# Mutations in a nanobody designed against an anti-sigma factor antagonist

The target was an anti-sigma factor antagonist from Bacteroidota.

Target sequence: MILIETNNEKAIIIEIRGRLDTTNFSQLEQKIMGHIEAGKIDILIDCSAMDYVSSSGLRIFLIALKKITALNGQFVLCGLMDNIREIFEISGFTSIFKIYDDQQTALHTF

Starting nanobody, numbered sequentially along the chain: EVQLVESGGGLVQAGGSLRLSCVASGIMDEDDIMAWYRQPPGNERDWVATILADFILYADSVKGRFTVSRDNAKNTLYLQMNSLEPEDTATYYCWDNENNIWGQGTLVTVSS

This is the structural model for those sequences.
């Protein structure tokens, strides 16, 4: 898994490349929590190169959403691949996450 | 291979309560995503609730009336349904993400 970070004037953008799974989910958690601790509570996760997510990885998204929402920030996802979008739909996650097709569309919501 | 079997459905008066069970034939893991769905007669399946570890999510239409719980020792997922309304009439299904399987469903009929 490779994490690529961009600091945009509207949000911190974190791109996930490869697999988000039980072996690496803590890297993403630590990066998100570090931004929250620094007062950066507007975060966009770009999933366009993420081809797998485990339940442990999905739990990090839920933790981040809960913490950021409690601080009145915005936690947004974009670019979910079709197989991963299907998991989100069946799990009911599409009803609680803000999910967009790409970064440009998602950044309009900050 | 894991199978899911729902039970506890039946006929109940409006304002009543029912508890549904979903028994898995395999080991139920707290990190597994499981969900309840319902299919009203002549309609699509609608999401009801999801559990992943300590996170429980509810559809707005059932929030405050329905409660999900899990007993991993019994490999059982529960749906406690209170303050039932005729609109809750549906076949209720459980789903397991790890195996991508559905139960066969249990019918709940709420009469006015």
């Amino acid at each position: 898994m490779i994490l690529i970070e961009t600091n945009n004037e509207k949000a911190i953008i974190i791109e996930i490349r490869g697999r988000l799974d039980t072996t690496n989910f803590s890297q993403l958690e630590q990066k998100i929590m570090g931004h929250i601790e620094a007062g950066k509570i507007d975060i966009l996760i770009d999933c366009s190169a993420m081809d797998y997510v485990s339940s442990s990885g999905l739990r990090i998204f839920l933790i981040a959403l809960k913490k950021i929402t409690a601080l009145n920030g915005q936690f947004v996802l974009c670019g979910l691949m079709d197989n991963i979008r299907e998991i989100f739909e069946i799990s009911g996650f599409t009803s609680i996450f803000k999910i967009y097709d790409d970064q440009q569309t998602a950044l309009h919501t900050f | 291979e894991v199978q899911l079997v729902e039970s506890g459905g039946g006929l109940v008066q409006a304002g009543g309560s029912l508890r549904l069970s979903c028994v898995a034939s395999g080991i139920m893991d707290e990190d597994d995503i499981m969900a309840w769905y319902r299919q009203p007669p002549g309609n699509e399946r609608d999401w009801v609730a999801t559990i992943l570890a300590d996170f429980i999510l509810y559809a707005d239409s059932v929030k405050g009336r329905f409660t999900v719980s899990r007993d991993n020792a019994k490999n059982t997922l529960y749906l406690q349904m209170n303050s039932l309304e005729p609109e809750d009439t549906a076949t209720y299904y459980c789903w397991d993400n790890e195996n991508n399987i559905w139960g066969q469903g249990t019918l709940v009929t709420v009469s006015s």

All structures were modelled, and each mutation's effect on binding was computed rather than measured.

## Round 1: T50W and W95Y

In the starting binder, T50 in CDR2 packed against target S91 and hydrogen-bonded to its backbone, while W95 in CDR3 lay against target I90. Together, T50W and W95Y were predicted to be strongly deleterious and were discarded. No reliable binding pose emerged. Tryptophan may have been too bulky for the space beside S91, but its effect could not be separated from that of W95Y.

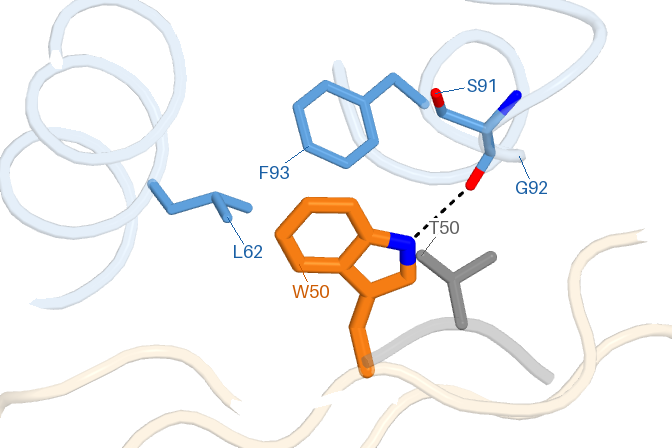
T50W near target S91, G92 and F93, with the old side chain gray, the new one orange and target residues blue. Here and below, any dashes link polar atoms that lie close in one sampled model; the discussion ignores those that don't recur across predictions.

## Round 2: T50D and L52R

T50D replaced the same threonine, and L52R replaced a CDR2 leucine that rested on target L58 and R59. The pair was expected to reduce affinity sharply, so the starting design remained the running best. The complex could not be modelled with confidence. Either new charge may have been costly to bury, and arginine would also have faced the positively charged R59.

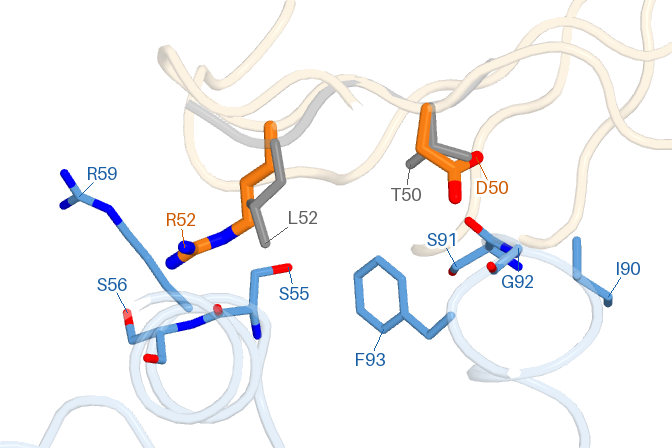
L52R and T50D laid onto the earlier design's pose, near target R59 and S91.

## Round 3: T50S

T50S removed only a methyl group from the binder threonine touching target S91. It was predicted to be neutral and was not carried forward. Serine lost the packing but retained the hydrogen bond to the S91 backbone, suggesting that the hydroxyl mattered more than the methyl.

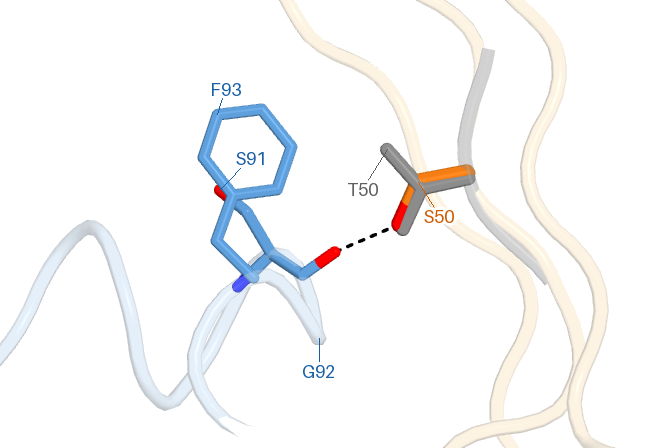
T50S beside target S91, G92 and F93.

## Round 4: F55H

Binder F55, in CDR2, lay across the target helix bearing R59, L62 and I63. F55H was expected to hurt binding and was dropped. Histidine still reached L62 and I63 but no longer R59. Its smaller, more polar ring was probably a poorer cover for this largely hydrophobic patch.

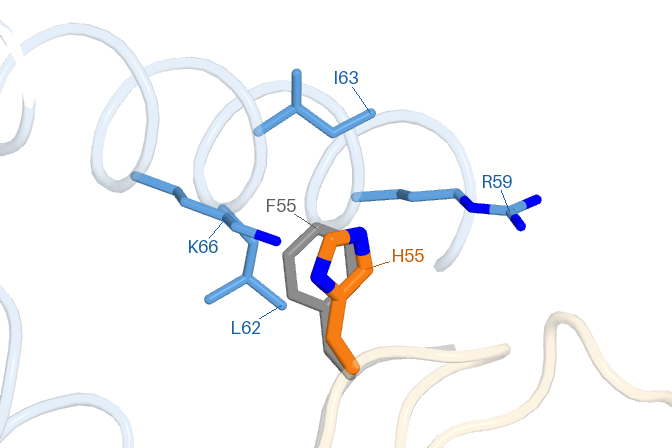
F55H with target R59, L62, I63 and K66.

## Round 5: I56T and L57I

In CDR2, binder I56 had no persistent contact with the target, whereas L57 sat against target F93 and I96. Combining I56T with L57I was predicted to be beneficial, and this variant became the running best.

T56 stayed clear of the target, and I57 kept the leucine's partners. Elsewhere, binder I33 gained contact with target F93, and binder L52 with target L62. The hydrophobic surfaces may have settled together more closely, although neither mutation could be credited individually.

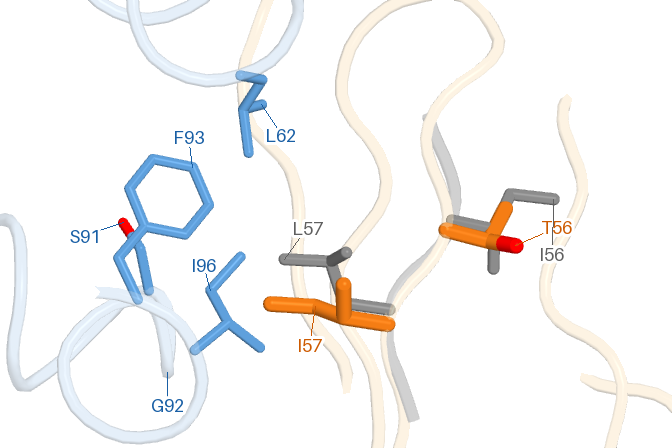
L57I and I56T with target residues including F93 and I96.

## Round 6: F55L and W95G

In the running best, binder F55 touched target R59, L62, I63 and K66, and W95 touched target I90 and S91. Replacing both aromatics, through F55L and W95G, was predicted to be damaging, and neither mutation was kept.

L55 reached only L62, and G95 made no lasting contact. Binder I33, T50 and L52 also lost packing against target F93, S91 and L58, respectively. A new hydrogen bond from binder N97 to S91 apparently could not offset the lost nonpolar surface.

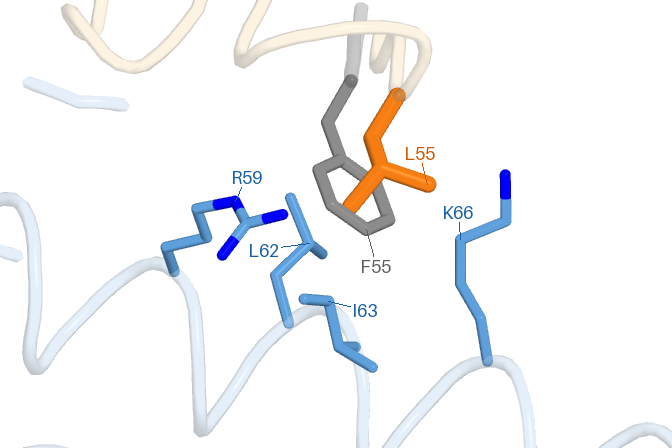
F55L with target R59, L62, I63 and K66.

## Round 7: T50S and L52I

T50S, at the contact with target S91, was paired with L52I, which altered the binder leucine touching target L58, R59 and L62. The combination was expected to reduce affinity and was set aside.

S50 preserved the hydrogen bond, but I52 lay against target S55 and R59, losing L58 and L62. Since T50S alone had appeared neutral in the starting design, L52I was the likelier cause. Branching closer to the backbone may have kept isoleucine from reaching the target's leucines.

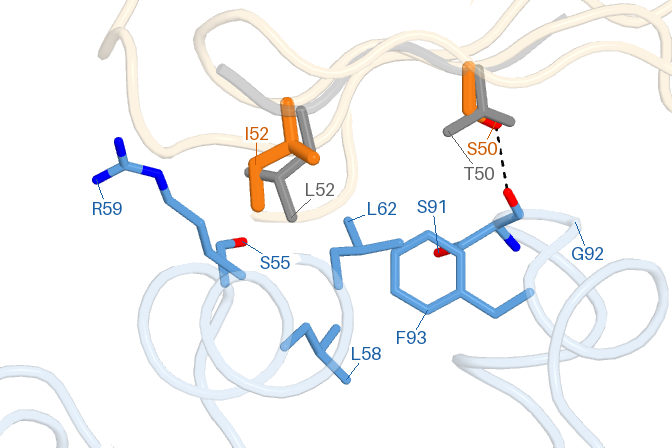
L52I and T50S with target residues including S55, L58, R59, L62 and S91.

## Round 8: E30D and L52A

E30D shortened a binder CDR1 residue with no stable target contact, while L52A truncated the leucine resting on target L58, R59 and L62. This variant was predicted to be highly deleterious and was rejected.

D30 likewise made no stable contact. A52 only grazed L62, and binder I33 lost target F93. A gap left by the leucine was the most plausible explanation, though E30D was not tested separately.

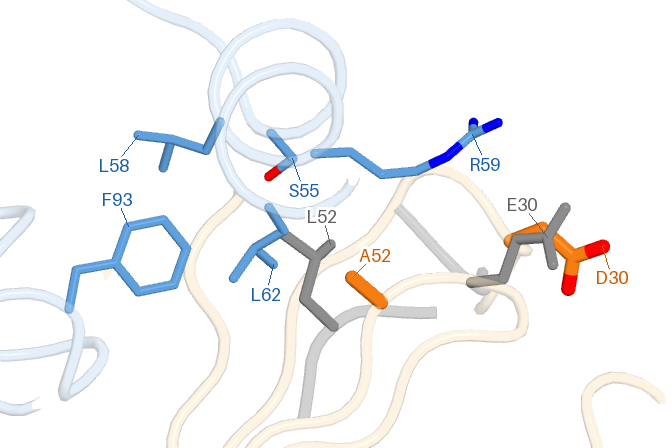
L52A and E30D with target residues including L58, R59 and L62.

## Round 9: D31I

Binder D31, in CDR1, formed a backbone hydrogen bond with target S55 and, at this stage, a salt bridge with target R59. D31I was predicted to be tolerated, without a gain, so the running best was unchanged. Isoleucine lost both interactions and only brushed target S55 and S56. The contacts did not explain why this cost so little.

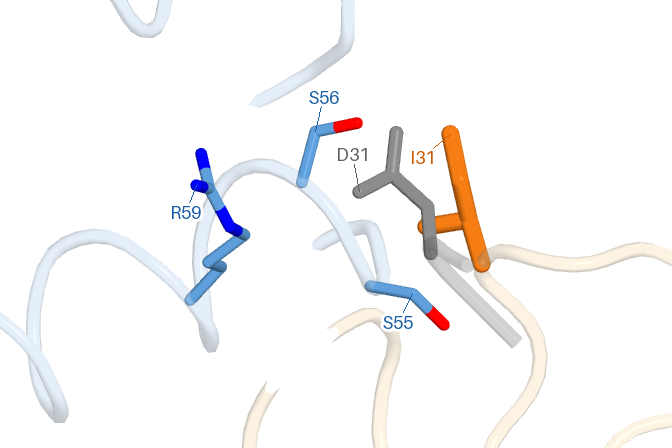
D31I near target S55, S56 and R59.

## Round 10: D54E

Binder D54, in CDR2, had formed a salt bridge with target R59 in the starting design but had no consistent contact in the running best. D54E was expected to enhance affinity and was adopted. Glutamate restored the salt bridge, while neighbouring A53 lost its packing against R59. The extra methylene probably brought the carboxylate within easier reach of the arginine.

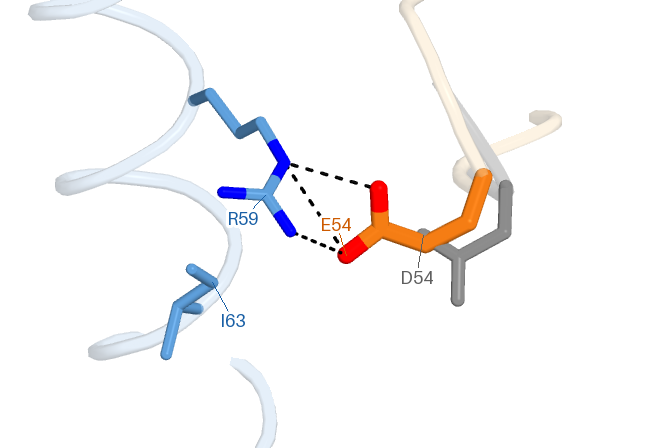
D54E with target R59 and I63.

## Round 11: D31M

With E54 in place, binder D31 retained only its backbone hydrogen bond to target S55. D31M was predicted to be advantageous and entered the running best.

Methionine kept that bond and added packing against target S55, S56 and R59, while binder I33 also came to touch S55. The long, flexible side chain probably followed the helix surface better than branched isoleucine had, although the two were tested in different backgrounds.

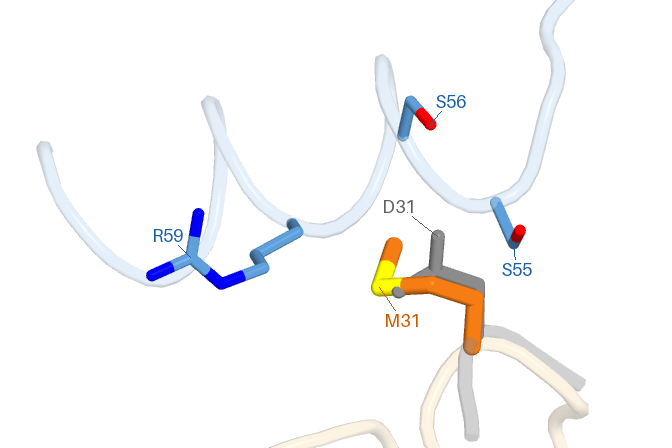
D31M with target S55, S56 and R59.

## Round 12: D29T and I33L

D29T and I33L both altered binder CDR1, where D29 had no regular target contact and I33 touched target S55. The pair was expected to help binding, and both mutations were carried forward.

T29 remained out of contact, whereas L33 packed against target S91 and F93. Binder framework residue W47 also gained a hydrogen bond to the S91 backbone. Leucine's shape may have suited this recess better, but a contribution from removing the charge at position 29 could not be excluded.

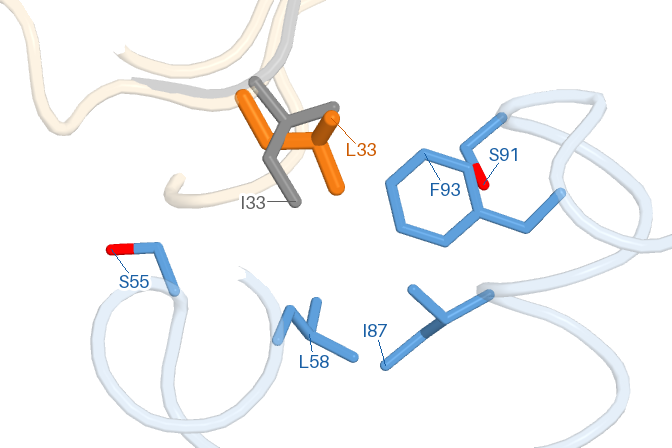
I33L with target S55, L58, I87, S91 and F93.

## Round 13: T29S

T29S trimmed the newly introduced binder threonine, which had no sustained contact with the target. The effect was predicted to be neutral, and T29 was retained. Serine made no contact either, consistent with a position outside the interface.

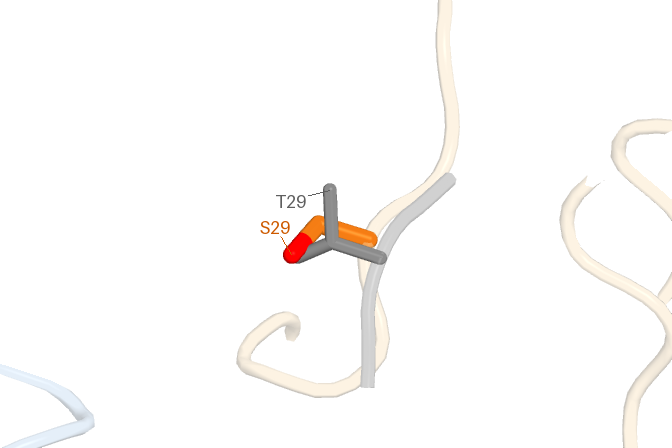
T29S, with no target residue close enough to be drawn.

## Round 14: L33Y

L33Y placed an aromatic ring where the binder's leucine met target S91 and F93. It was predicted to be severely damaging and was discarded.

Tyrosine touched target S55, L58, I87, S91 and F93 and hydrogen-bonded to S91, and binder L52 gained contact with F93. However, binder M31 lost its hydrogen bond to S55 and its packing against target S56 and R59. The ring may have crowded the recess and displaced CDR1, outweighing its own added contacts.

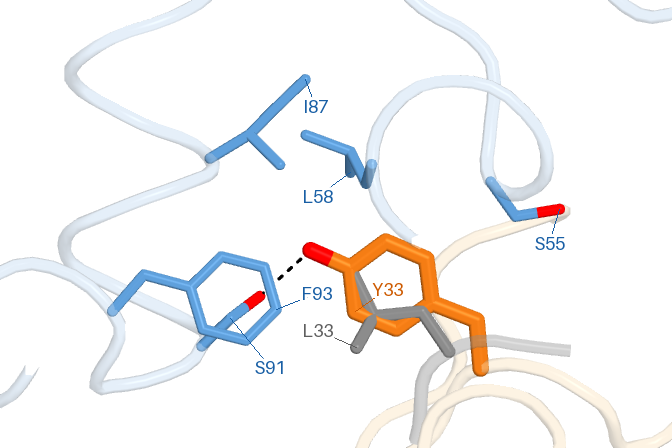
L33Y with target S55, L58, I87, S91 and F93.

## Round 15: L52R

L52R was now tested alone, replacing the binder leucine that lay against target L58, R59 and L62. It was expected to hurt binding greatly and was not kept. No credible pose was obtained. A positive charge among leucines and beside R59 was probably unfavorable, and this mutation could have sufficed to explain round 2.

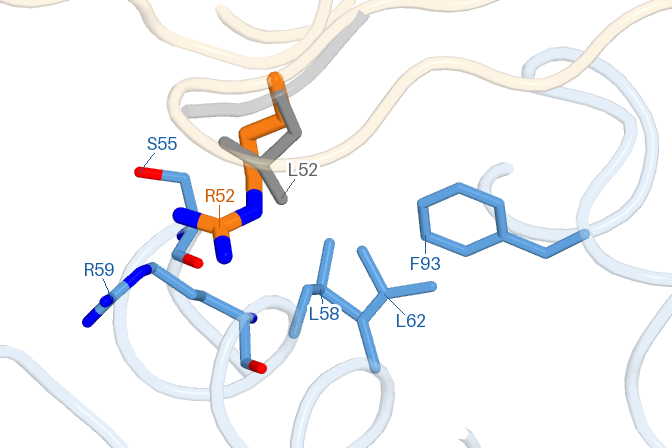
L52R laid onto the earlier design's pose, near target L58, R59 and L62.

## Round 16: L33K and L52K

L33K and L52K replaced the binder leucines touching target S91 and F93, and target L58, R59 and L62, respectively. The double mutation was predicted to be strongly deleterious, leaving the running best in place. The modelled binding mode was again unreliable. Burying charges in this hydrophobic region was the likely problem, though the share of each lysine was unknown.

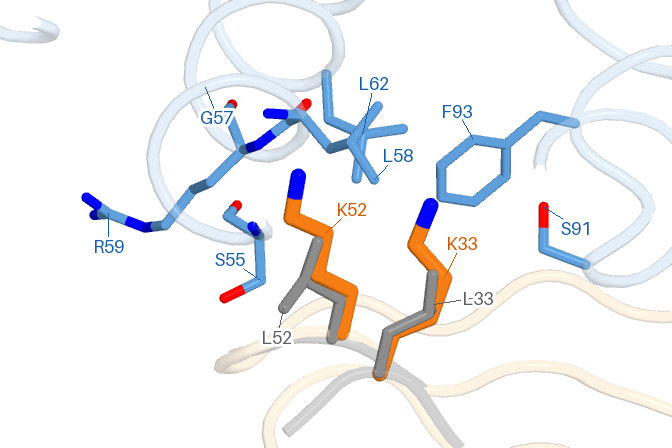
L52K and L33K laid onto the earlier design's pose, near target L58, R59, L62, S91 and F93.

## Round 17: L52P and I57K

L52P removed the binder leucine on target L58, R59 and L62, and I57K replaced the isoleucine on target F93 and I96. Together they were expected to reduce affinity substantially, and both were rejected.

The binder shifted, leaving P52 scarcely in contact with target S55 and K57 against target G92. Binder L33 lost S91 and F93, and M31 lost target S56. New contacts formed from binder Y37 to target E86, and from W47 and T50 to target I90, but apparently could not replace the hydrophobic anchors. Proline may also have distorted CDR2.

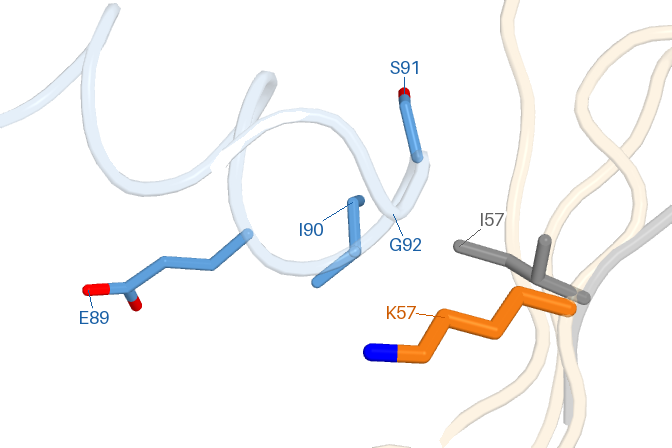
I57K near target E89, I90, S91 and G92, with the old binder laid onto the new pose.

## Round 18: T50V and A53W

T50V removed the binder hydroxyl bonded to the target S91 backbone, and A53W enlarged a CDR2 residue that only skimmed target R59. The pair was predicted to be deleterious and was not adopted.

V50 packed against S91 without the hydrogen bond. W53 hydrogen-bonded to target S55 and lay across S55, S56 and R59, and binder L52 gained S55 and F93. Binder M31, however, lost its hold on S55, S56 and R59. Tryptophan seemed to compete with methionine for that surface, but either mutation could have caused the decline.

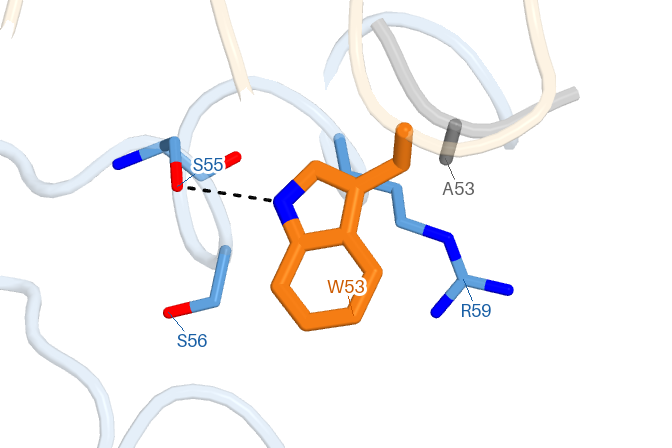
A53W with target S55, S56 and R59.

## The final design

The best design overall came from round 12 and carried D29T, D31M, I33L, D54E, I56T and L57I. It was predicted to bind far better than the starting nanobody, and its interface was modelled with confidence.

Final sequence: EVQLVESGGGLVQAGGSLRLSCVASGIMTEMDLMAWYRQPPGNERDWVATILAEFTIYADSVKGRFTVSRDNAKNTLYLQMNSLEPEDTATYYCWDNENNIWGQGTLVTVSS

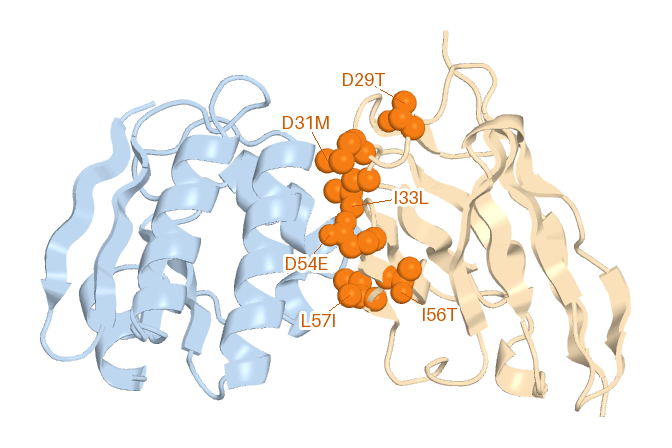
The final complex, with the target pale blue, the binder pale orange and side chains that differ from the start as orange spheres.

## What the predictions favored against this target

The predictions favored a hydrophobic core of closely fitting binder side chains: leucine at 52 against target L58, R59 and L62, leucine at 33 against S91 and F93, phenylalanine at 55 over L62, I63 and K66, and an aliphatic residue at 57 against F93 and I96. Along the helix carrying target S55 to R59, they favored a flexible methionine at binder position 31 and a glutamate at 54 to pair with R59.

Target I90 to G92 were met by binder aromatics Y37, W47, W95 and W102, none of which was varied alone. Beside them, binder position 50 appeared to need a small hydroxyl-bearing residue, threonine or serine, to bond to the S91 backbone.

The predictions argued against charges in the core, especially at binder position 52, and against shrinking or reshaping L52 and F55. They also disfavored designs with bulky rings at 33 or 53, which gained contacts of their own while M31 lost its hold on the target.